# Side-chain edits in an antibody Fv against the acetolactate synthase small subunit

The starting design is an antibody Fv that sits across a helix and a neighbouring strand of a bacterial acetolactate synthase small subunit. All structures and binding changes here come from computation, not experiment.

Target: MSPTLHENLRPNKAIIRDAKRPVLRLLVRNHPGVMSHVCGLFARRAFNMEAILCLPVEDGEKSVILLLVDEDERLEQVIRQLEKLEDVLDITQEEDGHEAFEAMAEYLAAR

Starting design: VH: QVQLKQSGPGLVAPSQSLSITCTVSGFGRTFSGASWVRQPPGKGLEWLGVIRFGDSTYYNSALKSRLTISKDNSKSQVFLKMNSLQSEDTARYYCASSKSLLLDMKYWGQGTSVTVSA VL: DVLMTQSPLSLPVSLGDQASISCRSSQSLDEDDEAYLLEWYLQKPGQSPKLLIYKARAAHSGVPNRFSGSGSGTDFTLKISRVEAEDLGVYYCFQRFEDPYTFGGGTKLEIK

Folding the sequences together gives this model.
Amino acid sequence: MSPTLHENLRPNKAIIRDAKRPVLRLLVRNHPGVMSHVCGLFARRAFNMEAILCLPVEDGEKSVILLLVDEDERLEQVIRQLEKLEDVLDITQEEDGHEAFEAMAEYLAAR
Amino acid sequence: QVQLKQSGPGLVAPSQSLSITCTVSGFGRTFSGASWVRQPPGKGLEWLGVIRFGDSTYYNSALKSRLTISKDNSKSQVFLKMNSLQSEDTARYYCASSKSLLLDMKYWGQGTSVTVSA
Amino acid sequence: DVLMTQSPLSLPVSLGDQASISCRSSQSLDEDDEAYLLEWYLQKPGQSPKLLIYKARAAHSGVPNRFSGSGSGTDFTLKISRVEAEDLGVYYCFQRFEDPYTFGGGTKLEIK
Repeated sequence: MSPTLHENLRPNKAIIRDAKRPVLRLLVRNHPGVMSHVCGLFARRAFNMEAILCLPVEDGEKSVILLLVDEDERLEQVIRQLEKLEDVLDITQEEDGHEAFEAMAEYLAAR
Repeated sequence: QVQLKQSGPGLVAPSQSLSITCTVSGFGRTFSGASWVRQPPGKGLEWLGVIRFGDSTYYNSALKSRLTISKDNSKSQVFLKMNSLQSEDTARYYCASSKSLLLDMKYWGQGTSVTVSA
Repeated sequence: DVLMTQSPLSLPVSLGDQASISCRSSQSLDEDDEAYLLEWYLQKPGQSPKLLIYKARAAHSGVPNRFSGSGSGTDFTLKISRVEAEDLGVYYCFQRFEDPYTFGGGTKLEIK
């Protein structure tokens, strides 16, 4: 039934709130394919991304991507590969990034 | 404001070890590591190594056996240790860092002048 | 190790001149869809180096627009459209594409 599409799915807050999982903040050019290249780097290393948020910023020529990932030794090599991408301008660790994903979890749970 | 302050000895006897501390301020929560670069008197810059995310370290291949780079994230400090110094290790030693995980060398310390003589 | 060769070793100029500094790598610094991980630094007399250009062409924050980087493959160039006294010093290229990272030998920009 079509109404079941609106069921309240409950995000896993334990995963979202886990401080051991870093949140990476990427500043990127807002170009086709940038998300595919970012995701591809993780996929090639069998490195799951638990959550992704991508929003255009400022005049829309750039986007911010937040990535919730596991604390994993492979992460440094992924960072090195991400910095080689032409469209990736900056990578930082977002101290308050879990709050962004918690807000999105609340939105999803209410819908 | 951002400052990279270096401490360490200026005169070292041959065969002894060098230890330099780089203390980073003004980065707040963004500190992730630092690079080390040296410059012998009258000569160019030589990259020594870097400590990056997750304590991953990368070293100059010719000096790798004598270098150790480490950090203390809670104090925003990076440490250079170099063993078995000889006269050719006389140089000004710099630390450099960035607020970015890219660790592009945007901010530099003033350098530590190290002389190796008997 | 990637060798970075700069030319000229010394570049005498008059203030207001255009200046061009060359950097050549011993191997290509690119692959498909990858940025050239090449940087340019200026070291003024008695000072620590300062980052000017990253990813071969991108000016770092606060760098005057008279500085521009270009190049591809193994050949890279830093240009200064109108040299000012504050631009004098030694320029270094630096590659971060392959471990270990390496500097060029330097190019001294000085008044003739």

Numbering is sequential along each chain. Binder residues are marked HC (heavy chain) or LC (light chain), and unmarked residues are the target's.

CDR-H2 lies against the helix at L75, E76 and I79. CDR-H3 reaches between helix and strand, where HC L101 pairs its backbone with I91. The light chain covers E83, K84 and the following loop, while HC R29 forms salt bridges with E95 and D96. Each mutant is built from and compared with the reference, the best design so far.

## HC F53A and HC S56T

With HC F53A and HC S56T in place, the binder is predicted to bind much worse. HC F53 rests against L75 and I79, whereas alanine only grazes E76. Threonine keeps the serine's contact with E76, but hydrogen bonds from HC Y58 to E76 and LC Y101 to R80 disappear. Lost hydrophobic cover is the likelier cause, and the reference stays.

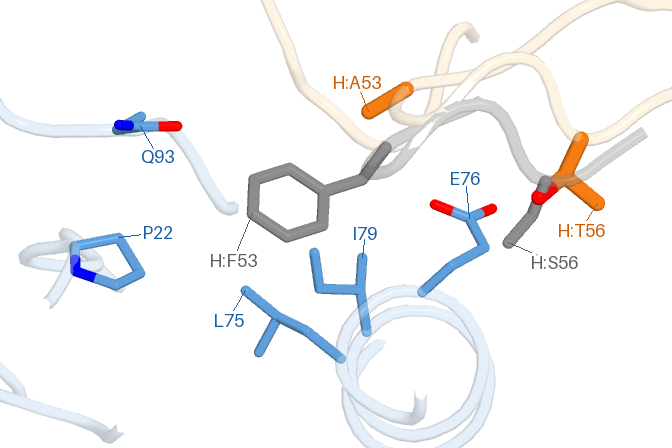
HC F53A and HC S56T near L75, E76 and I79, with old side chains gray, new ones orange and target residues blue. These views use one predicted model apiece and draw its polar contacts as dashes; some don't hold up in repeat predictions, and the text doesn't count them.

## LC A35I and LC Y101F

The LC A35I, LC Y101F mutant is expected to bind less strongly. Isoleucine still touches E86 but lacks the alanine's backbone hydrogen bond with K84. Phenylalanine has no hydroxyl to bond with R80. Either loss could be responsible, and neither edit is kept.

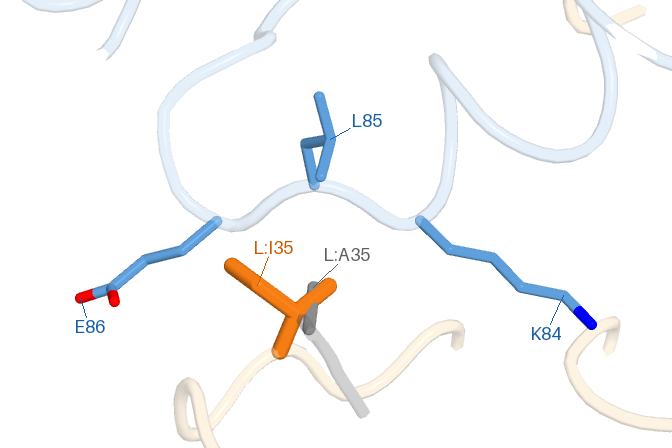
LC A35I beside K84, L85 and E86.

## HC F31K and HC R52N

Relative to the reference, HC F31K with HC R52N gives a stronger predicted binder. Lysine reaches Q93, where phenylalanine had no lasting contact. Asparagine stays against E76, giving up the arginine's salt bridges with E76 and E83 but also removing a positive charge near R80. The backbones of HC G54 and HC D55 now bond to E76. Relieved repulsion and a resettled loop may outweigh the lost ion pairs. This mutant becomes the reference.

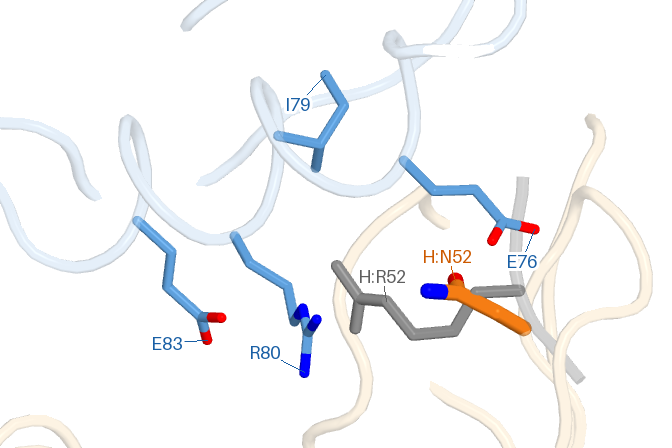
HC R52N among E76, I79, R80 and E83.

## HC K99E and LC D33G

With HC K99E and LC D33G, predicted binding weakens. HC residue 99 only brushes T92 in either form, and glycine loses the aspartate's marginal contact with K84 and E86. Elsewhere, HC S100 loses its hydrogen bond to D90, and HC D104 comes close to that like charge. A more negative CDR-H3 may suit this acidic spot poorly. The reference stands.

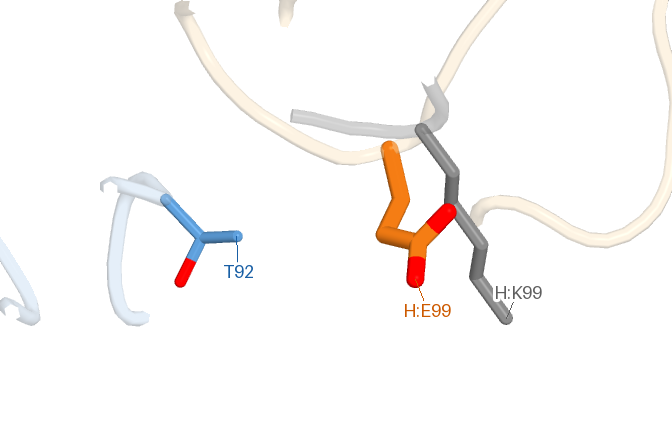
HC K99E next to T92.

## HC R29N, HC T30Y, HC K106N and LC D33I

The mutant carrying HC R29N, HC T30Y, HC K106N and LC D33I is expected to bind far less strongly. HC N29 offers E95 a hydrogen bond in place of salt bridges to E95 and D96, and HC N106 abandons a salt bridge with D90. HC residue 30 stays out of contact, while LC I33 newly touches H37 and L85. Removing positive partners for the target's carboxylates plausibly dominates, and the edits are dropped.

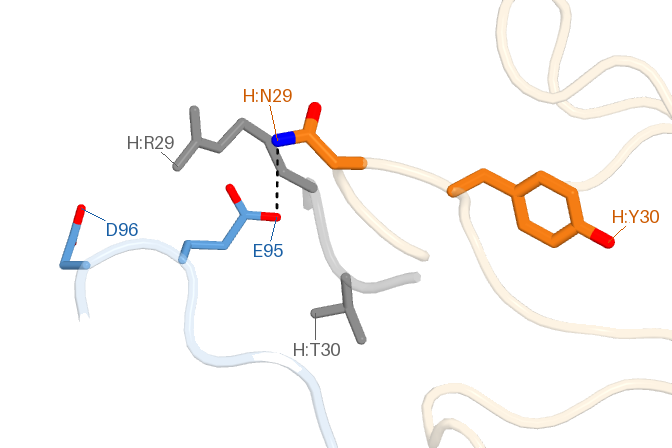
HC R29N and HC T30Y near E95 and D96.

## HC L102N and LC L37S

Against the reference, HC L102N with LC L37S gives a weaker predicted binder. HC L102 lies against E83, D90 and I91, whereas asparagine retains E83 and bonds to the I91 backbone. LC L37 covers E83 and K84, but serine scarcely reaches K84. New polar contacts apparently do not repay the lost nonpolar surface, so both leucines stay.

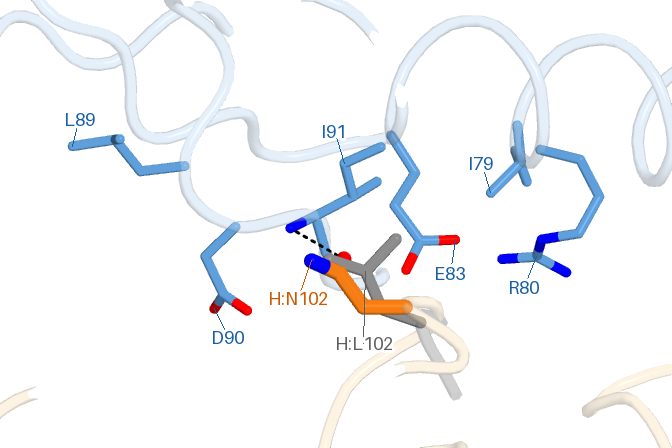
HC L102N among E83, D90 and I91.

## HC G54P, HC S100H, HC L101T and LC A35G

With HC G54P, HC S100H, HC L101T and LC A35G, the binder is predicted to fare much worse. The mutant cannot be placed reliably, so its contacts are unknown. In the reference, HC G54 bonds to E76, HC S100 to D90 and LC A35 to K84, while HC L101 nestles among I79, I91, T92 and Q93. Disturbing any of these could matter, and no edit is kept.

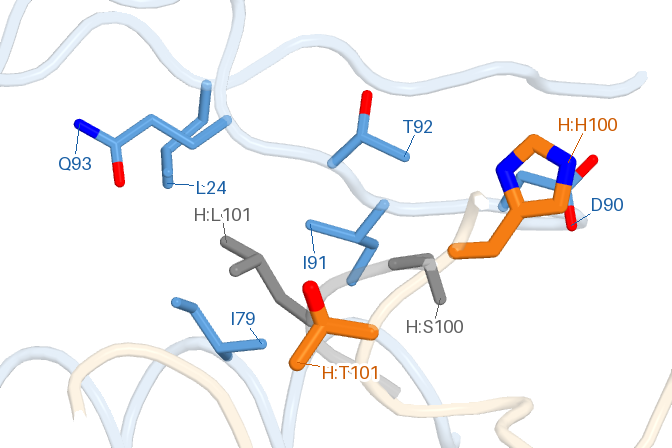
HC L101T and HC S100H near I79, D90, I91, T92 and Q93.

## HC F27I and HC D55G

The HC F27I, HC D55G mutant is expected to bind less strongly. HC residue 27 makes no lasting target contact in either form, and glycine preserves the aspartate's backbone bond to E76. The contacts do not explain the decline. The reference is unchanged.

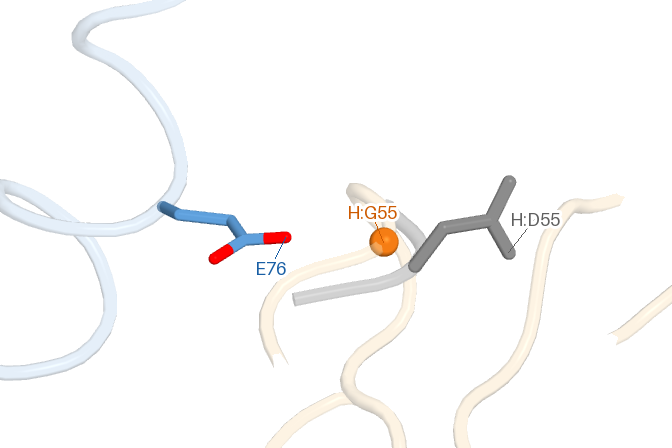
HC D55G beside E76.

## HC L101P and HC L102I

Compared with the reference, HC L101P with HC L102I gives a far weaker predicted binder. No dependable placement emerges. Proline lacks an amide hydrogen and restricts the backbone, which could disrupt pairing with I91. Isoleucine branches nearer the backbone than leucine and may fit differently against E83, D90 and I91. Both edits are discarded.

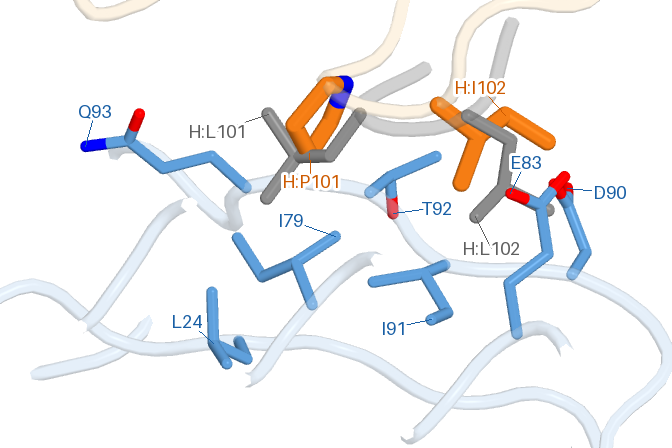
HC L101P and HC L102I near I79, E83, D90 and I91.

## HC G54R, HC L102M, LC A35W and LC R57Y

With HC G54R, HC L102M, LC A35W and LC R57Y, predicted binding improves. HC R54 trades the glycine's bond to E76 for a salt bridge with E71, a bond to the D72 backbone and contact with L75. Methionine keeps the leucine's contacts and adds L89, while tryptophan preserves the alanine's contacts with K84 and E86.

LC Y57 gives up a salt bridge with E86 but lies against L89 and the target's R29, hydrogen bonding to that arginine and the E86 backbone. Broader coverage may explain the gain, though no edit can be singled out. This mutant becomes the reference.

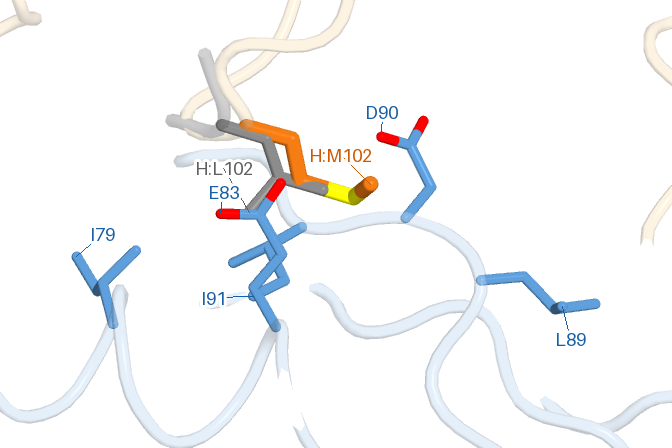
HC L102M among E83, L89, D90 and I91.

## HC R29H and LC K55E

The HC R29H, LC K55E mutant is expected to bind far less strongly. Its position on the target is uncertain. In the reference, LC K55 donates hydrogen bonds to the backbone of E83, L85 and V88, where carbonyl oxygens would probably repel glutamate. Histidine, shorter and mostly neutral, is also unlikely to sustain the salt bridge from HC R29 to E95. Neither edit is kept.

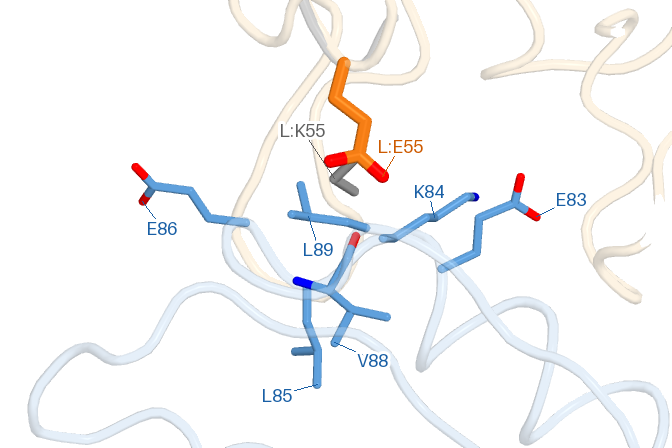
LC K55E near E83, L85 and V88, with the mutant laid onto the reference's pose.

## HC R54L, HC D104E, LC L37F and LC Y54R

Relative to the reference, combining HC R54L, HC D104E, LC L37F and LC Y54R gives a much weaker predicted binder. HC L54 touches E71 and L75 without the arginine's polar bonds. LC F37 adds R80 to the leucine's contacts, and HC residue 104 stays out of contact. Framework residue LC Y54 rests on L89 and bonds to its backbone, whereas arginine does neither, and HC M102 also leaves L89. Uncovering L89 may account for much of the decline. The reference stays.

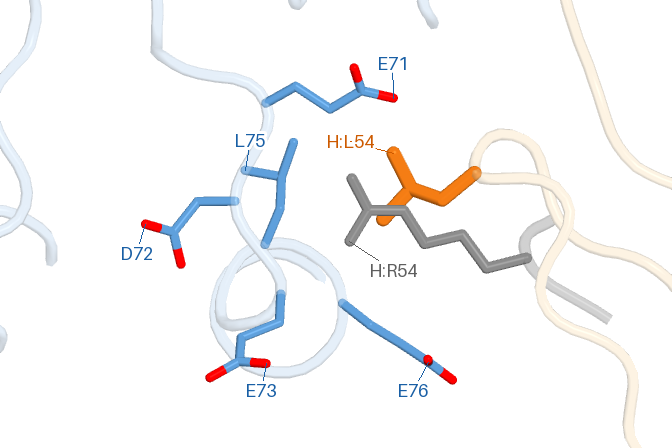
HC R54L near E71, D72 and L75.

## HC N52A and HC R54Y

With HC N52A and HC R54Y in place, the binder is predicted to bind better. Alanine surrenders the asparagine's hydrogen bond to E76. Tyrosine gives up E71 and D72 but lies across L75, E76 and I79 and bonds to Q93, while HC F53 withdraws from E76 and I79. The ring appears to take over the helix's hydrophobic face, perhaps helped by the room alanine leaves. This mutant becomes the reference.

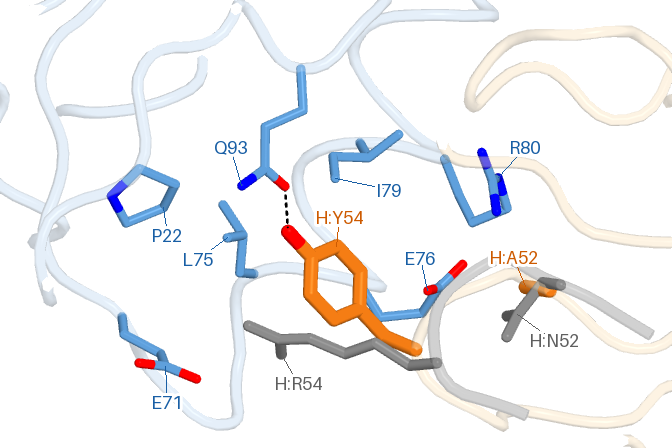
HC R54Y and HC N52A near L75, E76, I79, R80 and Q93.

## HC S56D and LC W35T

The HC S56D, LC W35T mutant is expected to bind less strongly. Aspartate adds a hydrogen bond to Q77 but sits against the acidic E76. Threonine keeps the tryptophan's contacts with K84 and E86, yet LC E34 loses its salt bridge with K84 and LC Y54 its bond to L89. Charge repulsion or a shifted light chain could be responsible. Both edits are dropped.

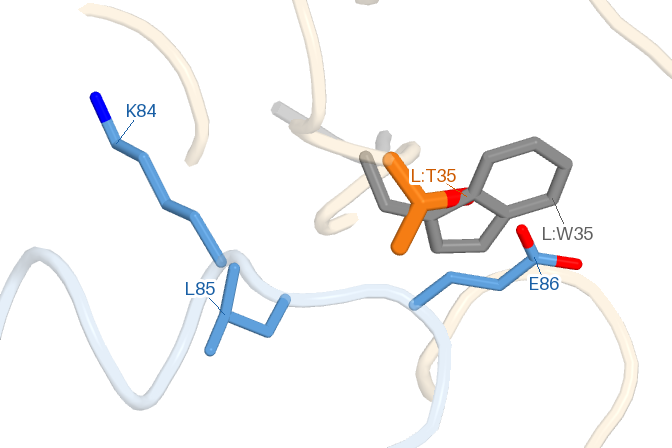
LC W35T beside K84, L85 and E86.

## The resulting design

The best design overall carries HC F31K, HC R52A, HC G54Y, HC L102M, LC A35W and LC R57Y. Its predicted binding is far better than that of the start, and its interface is modelled with confidence.

Final design: VH: QVQLKQSGPGLVAPSQSLSITCTVSGFGRTKSGASWVRQPPGKGLEWLGVIAFYDSTYYNSALKSRLTISKDNSKSQVFLKMNSLQSEDTARYYCASSKSLMLDMKYWGQGTSVTVSA VL: DVLMTQSPLSLPVSLGDQASISCRSSQSLDEDDEWYLLEWYLQKPGQSPKLLIYKAYAAHSGVPNRFSGSGSGTDFTLKISRVEAEDLGVYYCFQRFEDPYTFGGGTKLEIK

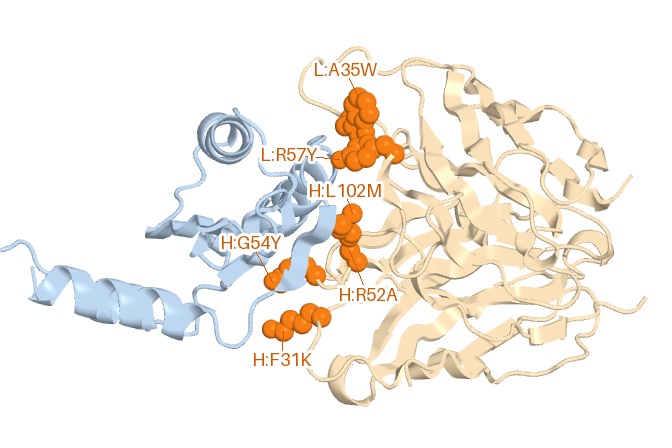
The final complex, with the target pale blue, the binder pale orange and side chains that differ from the start as orange spheres.

## What the target wants from a binder

Because every mutant combines edits, preferences at single positions are inferences. The predictions favor a nonpolar centre, with leucine at HC 101 pairing its backbone with I91, methionine at HC 102 and leucine at LC 37. They also favor aromatic cover, from tyrosine at HC 54 over L75 and I79 and tyrosines at LC 54 and LC 57 over L89. A small residue suits HC 52, and tryptophan at LC 35 preserves the backbone bond with K84.

Around this centre, the predictions favor positive side chains: HC R29 and HC K31 toward E95, HC K106 toward D90, and LC K55 toward the backbone of E83, L85 and V88. They disfavor neutralizing or reversing these charges, adding acidic residues near E76 or D90, and placing a positive charge beside R80. Proline or small polar residues at the CDR-H3 tip, and edits that leave the hydrophobic patches uncovered, are also best avoided.